# Minibinder substitutions against a bacterial CoA ligase

The target was bacterial 3-[(3aS,4S,7aS)-7a-methyl-1,5-dioxo-octahydro-1H-inden-4-yl]propanoyl:CoA ligase.

Target sequence: MIISGGENIYPAEVESVMLGHPDVAEAALIGVPDPEWGEVGRAIVVRRPGSALTEAELLAYLRSRLASYKVPKFVVFVEDLPKTGAGKIDRAMLRRCYGNQ

Starting binder: SRAEIEELRAVLNRYPIMMRELFAELARLRAQAAAVGPGDDDGDGGARYRALLRRIRVTRGRIATTREWQRLDRARLERLLAQ

The two are predicted to dock like this:
């Protein structure tokens, strides 16, 4: 759970919407420190091969499907998401690699 | 969809609560800044005052952003209801 400006944001909800985009192969949302809101969402996104999906396009897609306060402030496109030995997204690794502004 | 409409109605009910809290924070910060004053030395008093002014600026920005979110989400709700 991310707390942004005192409002709860649930990564699974936002991740589900991102995965609805045809050019998104994998997605994770983490909380990062923010001087204005305390914490905001950063989306870590793997695009499908050959996609030219941009941050602006993904954010516009999310704005049309999510309440405005839930939309991530930042998007990072990556080649792959780190996985645990069980094959799940390694959220501790994501926070280490992408968790600071 | 009906689920989207219900979600937006709930979110729109939360924005006034958020705004009330932001205005209360702004009032507290202004009172603190008035009590500290701009300071007439280069010690901690001046630094504290400037820090309070930065927090006031940030809080005003949050109010403006929250108002924009209300406008956007209300407009989205209206479009969904018109479908």
């Amino acid at each position: 759970m991310i707390i942004s400006g005192g409002e709860n944001i649930y990564p699974a909800e936002v991740e589900s919407v991102m995965l609805g985009h045809p050019d998104v192969a994998e997605a994770a949302l983490i909380g990062v420190p923010d001087p204005e809101w305390g914490e905001v969402g950063r989306a870590i996104v793997v695009r499908r091969p050959g996609s030219a999906l941009t941050e602006a396009e993904l954010l516009a897609y999310l704005r049309s499907r999510l309440a405005s306060y839930k939309v991530p402030k930042f998007v990072v496109f990556v080649e792959d998401l780190p996985k645990t030995g069980a094959g799940k997204i390694d959220r501790a690794m994501l926070r280490r690699c992408y968790g600071n502004q | 969809s009906r689920a989207e409409i219900e979600e937006l109605r709930a979110v729109l009910n939360r924005y006034p609560i958020m705004m009330r809290e932001l205005f209360a924070e702004l009032a507290r910060l202004r009172a603190q800044a008035a009590a500290v004053g701009p300071g007439d030395d280069d010690g901690d008093g001046g630094a504290r005052y400037r820090a309070l002014l930065r927090r006031i600026r940030v809080t005003r920005g949050r109010i403006a952003t929250t108002r924009e979110w209300q406008r956007l989400d209300r407009a989205r709700l209206e479009r969904l209801l018109a479908q």

All structures and effects on binding described here were computed by a prediction model, not measured in a laboratory.

## Serine in place of Gly39

The first round altered the binder's loop at Gly39, which had no steady contact with the target. Binding-wise, the variant was predicted to be essentially unchanged. Serine made no lasting contact either, and the starting binder remained the parent sequence.

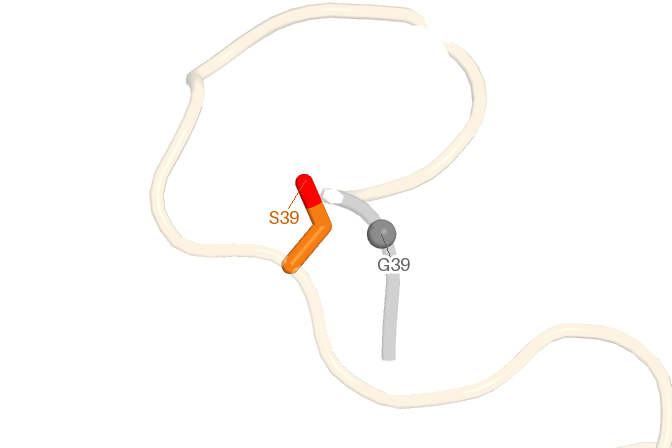
Serine in place of Gly39, with no target residue near enough to draw; close-ups show old side chains gray, new ones orange and target residues blue. In every panel, a dashed line is a polar contact in that particular model; the text counts only contacts that most of the models share.

## Valine in place of Ile56

Ile56, in the binder's second helix, had no regular partner on the target. For binding, valine was predicted to be neutral. The shorter side chain also stayed off the interface and was not kept.

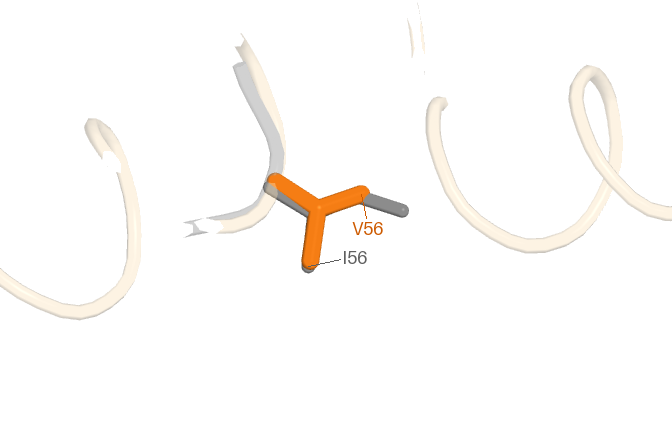
Valine in place of Ile56, with no target residue in drawing range.

## Histidine in place of Arg14

Arg14, in the binder's first helix, formed a salt bridge with target Glu7. In the histidine variant, the modelled bond with the target was weaker than in the parent sequence. His14 hydrogen-bonded to that glutamate, but this shorter, mostly uncharged residue probably could not replace the charge pairing. Arginine stayed.

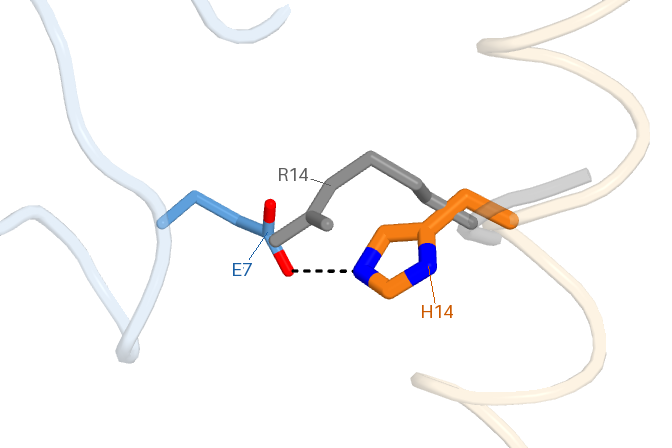
Histidine in place of Arg14, beside target Glu7.

## Lysine in place of Arg62 and tyrosine in place of Trp69

In the binder's second helix, Arg62 lay against target Glu36 and Trp37, and Trp69 against target Trp37, Ser68 and Tyr69. Predicted binding was severely impaired, and the pair was dropped. No reliable bound arrangement emerged. Both substitutions reduced the flat surface available to target Trp37, a plausible cause, although their effects could not be separated.

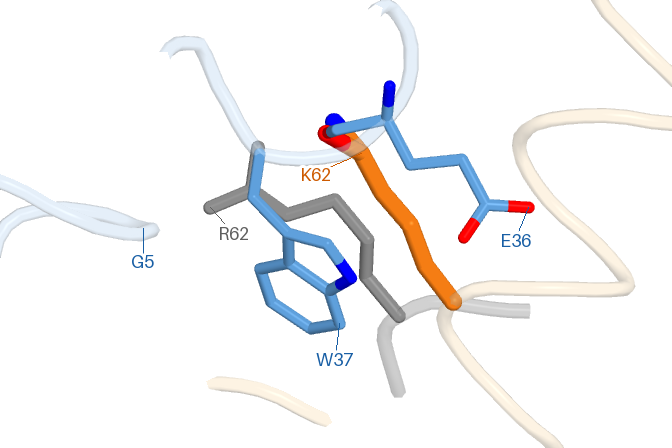
Lysine in place of Arg62, with target Gly5, Glu36 and Trp37.

## Histidine in place of Glu7

The binder's own Glu7, in the first helix, formed a salt bridge with target Lys70 while sitting near the like-charged target Glu13. For binding, histidine was predicted to be detrimental and was not adopted. It hydrogen-bonded to Lys70, but losing the salt bridge apparently outweighed any relief from repulsion.

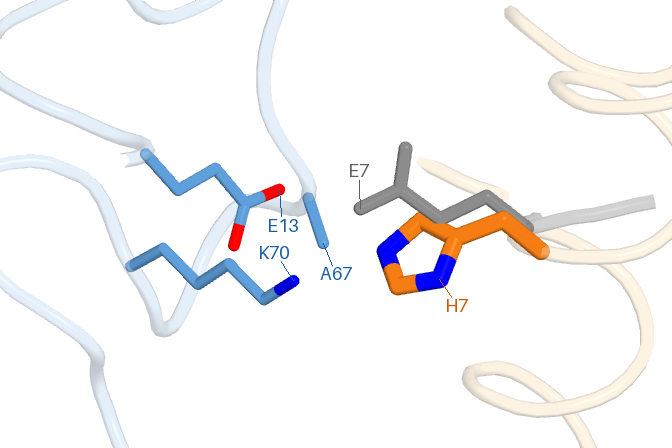
Histidine in place of binder Glu7, with target Glu13, Ala67 and Lys70.

## Arginine in place of Met18 and isoleucine in place of Val58

Met18, in the binder's first helix, rested on target Glu7, and Val58, in the second, on target Glu36. In this variant, the computed bond with the target was stronger than before, and it became the parent sequence.

Arg18 formed a salt bridge with target Glu7 and a hydrogen bond to the backbone of target Gly6. Ile58 reached target Pro35 as well as Glu36. Elsewhere, binder Leu8 gained contact with target Ala67 while Val11 lost it, and binder Arg76 added a hydrogen bond to the backbone of target Arg65. Better charge pairing and fuller packing could both have helped, but neither substitution was tested alone.

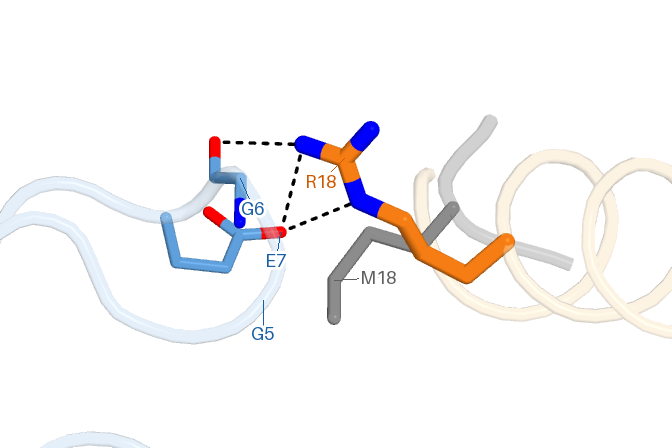
Arginine in place of Met18, with target Gly5, Gly6 and Glu7.

## Valine in place of Ile58 and serine in place of Asp73

In the binder's second helix, Ile58 covered target Pro35 and Glu36, while Asp73 lay against target Ser68 and hydrogen-bonded to its side chain and backbone. Binding-wise, the variant was predicted to be greatly impaired, so it was discarded. Its placement on the target was uncertain. Valine had been compatible with the starting complex, which cast suspicion on the loss of Asp73's hydrogen bonds without isolating it.

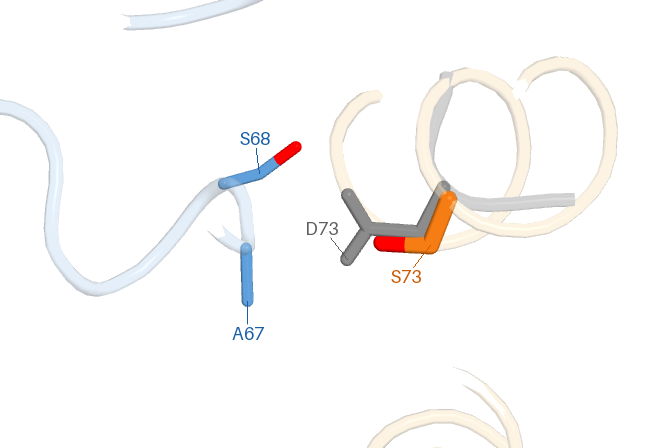
Serine in place of Asp73, overlaid on the parent's pose with target Ala67 and Ser68.

## Alanine in place of Leu22

Leu22, in the binder's first helix, had no steady target contact. For binding, alanine was predicted to be beneficial, and the variant became the parent sequence, retaining Arg18 and Ile58.

Ala22 also stayed clear of the target, but further back along the helix Val11 regained target Ala67, Arg14 hydrogen-bonded to target Tyr69, and Tyr15 settled against that ring. The smaller side chain may have let the helix seat differently, an indirect effect that the contacts could not confirm.

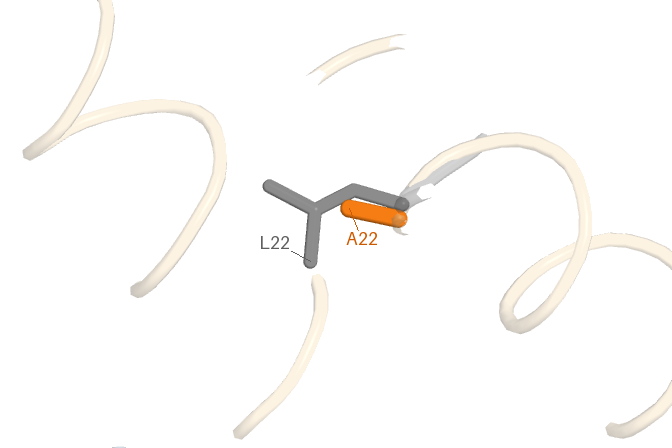
Alanine in place of Leu22, with no target residue close enough to show.

## Valine in place of Met19 and aspartate in place of Glu78

Neither Met19, in the binder's first helix, nor Glu78, in its second, engaged the target steadily. In this variant, the predicted bond was about as strong as in the parent sequence, which was retained. Both new residues remained off the interface, though binder Val11 lost its contact with target Ala67.

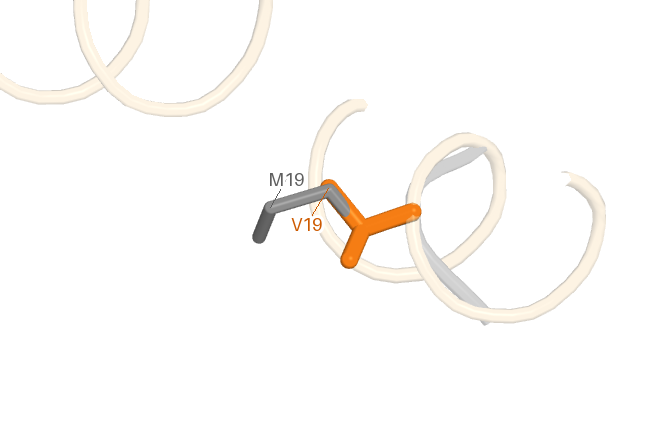
Valine in place of Met19, with no target residue within drawing distance.

## Valine in place of Met19

This round changed only binder Met19, which lay outside the interface. Binding-wise, the variant was again computed to be unchanged and was not carried forward. Val19 found no partner, and binder Val11 again let go of target Ala67, suggesting that this contact mattered little by itself.

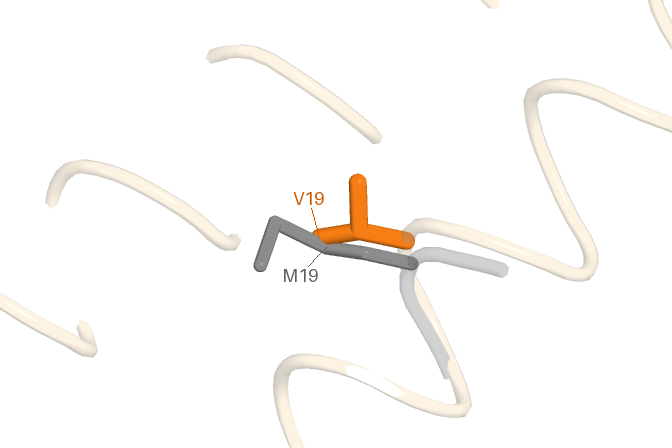
Valine alone in place of Met19, with no target residue nearby to draw.

## Lysine in place of Leu8 and methionine in place of Arg62

Leu8, in the binder's first helix, touched target Ala67. Binder Arg62 lay across target Glu36 and Trp37, with a hydrogen bond from its backbone to Glu36. For binding, the pair was predicted to be highly detrimental and was rejected. No dependable complex was modelled. Placing a charge by the nonpolar alanine, removing one near the glutamate, or both could have been responsible.

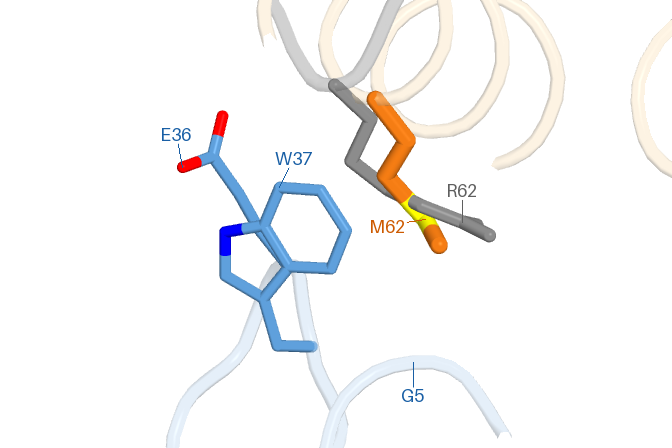
Methionine in place of Arg62, with target Gly5, Glu36 and Trp37.

## Threonine in place of Arg14 and glutamine in place of Arg62

Binder Arg14 now lay along target Glu7, salt-bridged to it, and hydrogen-bonded to target Tyr69, while binder Arg62 held target Glu36 and Trp37. In this variant, the modelled bond was much weaker than in the parent sequence, so both arginines stayed.

Thr14 only grazed target Glu7. Binder Tyr15 lost target Tyr69, and Arg18 lost its hydrogen bond to target Gly6. Gln62 preserved the arginine's contacts and added a hydrogen bond to the backbone of Glu36. Each substitution removed a positive charge near a target glutamate, so either might have contributed.

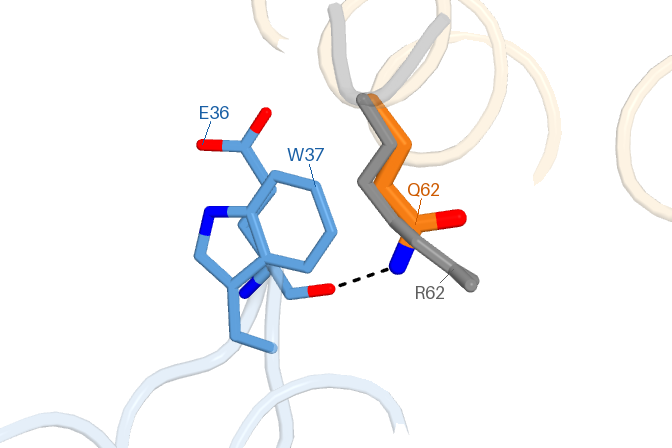
Glutamine in place of Arg62, with target Glu36 and Trp37.

## Valine in place of Arg62

Here binder Arg62, the partner of target Glu36 and Trp37, was changed alone. Binding-wise, the variant was predicted to be severely impaired and was set aside. Val62 still touched both residues, but the backbone hydrogen bond disappeared, as did binder Val11's contact with target Ala67.

Contact alone seemed insufficient. Arginine's long reach and flat, charged tip probably suited the neighbouring acid and aromatic ring, consistent with the lysine, methionine and glutamine variants, although each of those carried a second substitution.

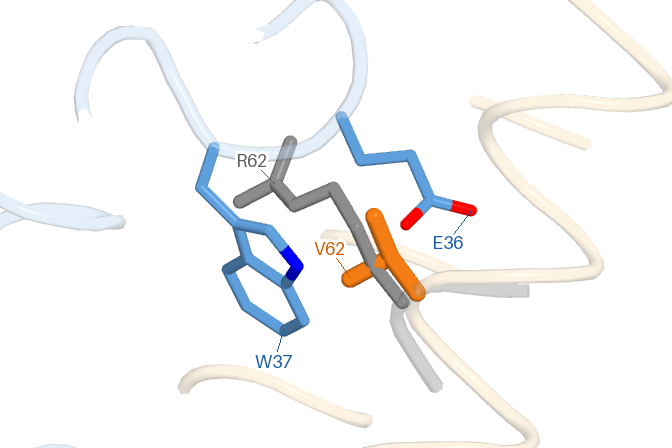
Valine in place of Arg62, with target Glu36 and Trp37.

## Glutamate in place of Arg76

Arg76, late in the binder's second helix, hydrogen-bonded to the backbone of target Ser64 and Leu66 and leaned on target Arg65. For binding, glutamate was predicted to be strongly detrimental and was not kept. The variant had no trustworthy docked position, probably because a carboxylate cannot donate hydrogen bonds to backbone carbonyls as arginine does.

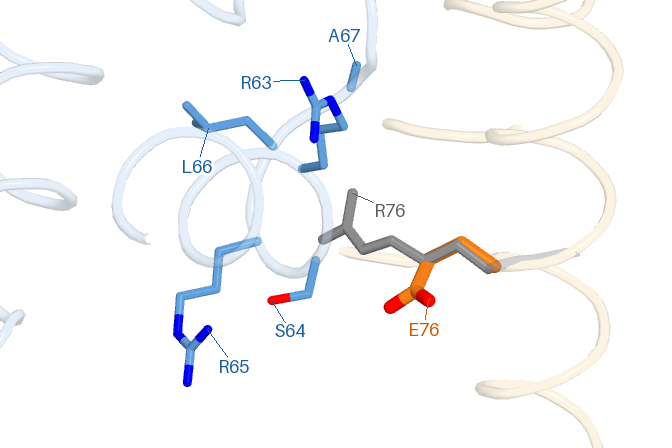
Glutamate in place of Arg76, overlaid on the parent's pose with target Arg63, Ser64, Arg65, Leu66 and Ala67.

## Lysine in place of Glu7 and alanine in place of Gly61

Binder Glu7 paired with target Lys70 near target Glu13, and Gly61, in the binder's second helix, only brushed target Glu36. In this variant, the computed bond was far weaker than in the parent sequence, which stood.

Lys7 found no steady partner, even in Glu13, and binder Tyr15 lost target Tyr69. Ala61 made as little contact as glycine. Given the earlier histidine result, the broken salt bridge was the likelier cause, though alanine could not be excluded.

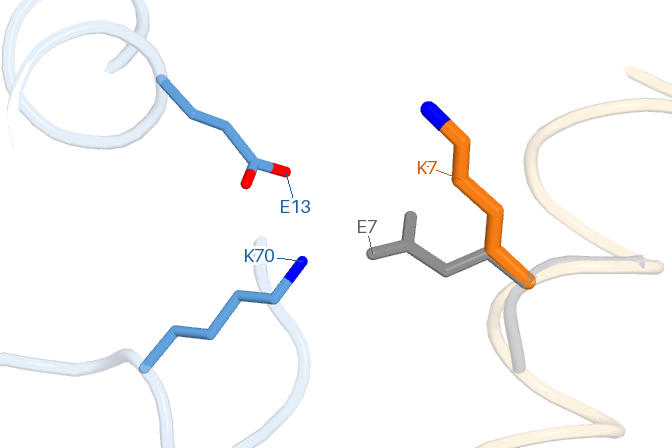
Lysine in place of binder Glu7, with target Glu13 and Lys70.

## Alanine in place of Arg14

Binder Arg14 linked target Glu7 and Tyr69 through a salt bridge and a hydrogen bond. Binding-wise, the alanine variant was predicted to be impaired, and arginine was retained. Ala14 scarcely reached the glutamate and made neither bond. Like histidine and threonine, it presumably lacked the necessary length and charge.

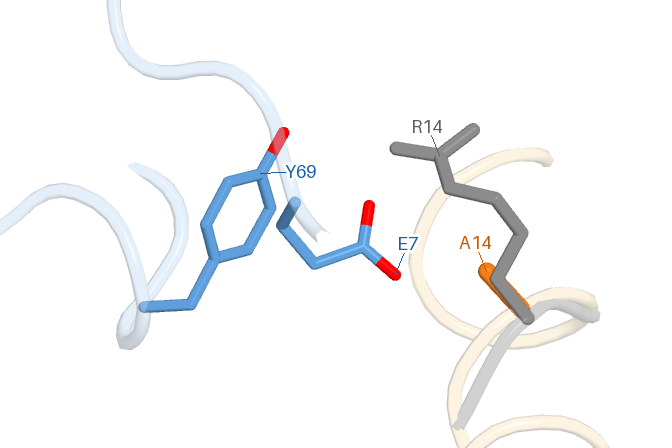
Alanine in place of Arg14, with target Glu7 and Tyr69.

## The resulting design

The best design carried arginine in place of Met18, alanine in place of Leu22 and isoleucine in place of Val58. It was predicted to bind far better than the starting binder, with a confidently modelled interface.

Final binder: SRAEIEELRAVLNRYPIRMREAFAELARLRAQAAAVGPGDDDGDGGARYRALLRRIRITRGRIATTREWQRLDRARLERLLAQ

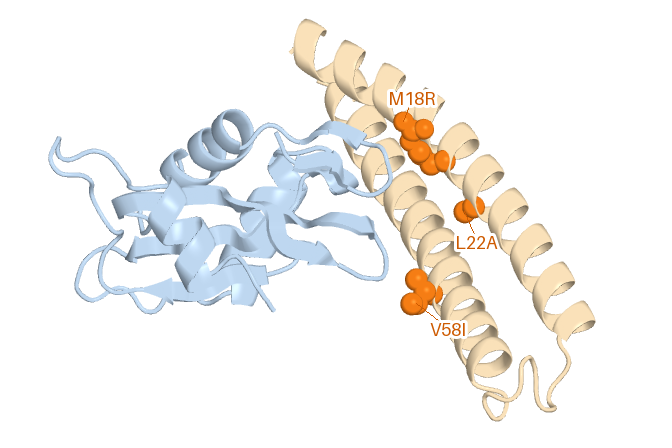
The whole final complex, with the target pale blue, the binder pale orange and the side chains that differ from the start as orange spheres.

## What the predictions favored

On the binder's first helix, the predictions favored complementary charges: glutamate at position 7 for target Lys70, and arginine at 14 for target Glu7. Arg18 joined that pairing, although its benefit was seen only together with Ile58. Leu8, Val11 and Tyr15 supplied nonpolar packing around target Ala67 and Tyr69, and alanine was preferred to leucine at 22, away from the interface.

On the second helix, the clearest preferences were arginine at 62, against target Glu36 and Trp37, and at 76, donating hydrogen bonds to the target backbone. The favored design also had Ile58 over target Pro35, Thr65 and the broad ring of Trp69 against target Trp37, and Asp73 hydrogen-bonded to target Ser68. None of these was varied alone.

The changes to avoid were those that neutralized or reversed the charges at binder positions 7, 14, 62 and 76, even when some contact survived. The substitutions tried at 19, 39, 56 and 78 made little predicted difference.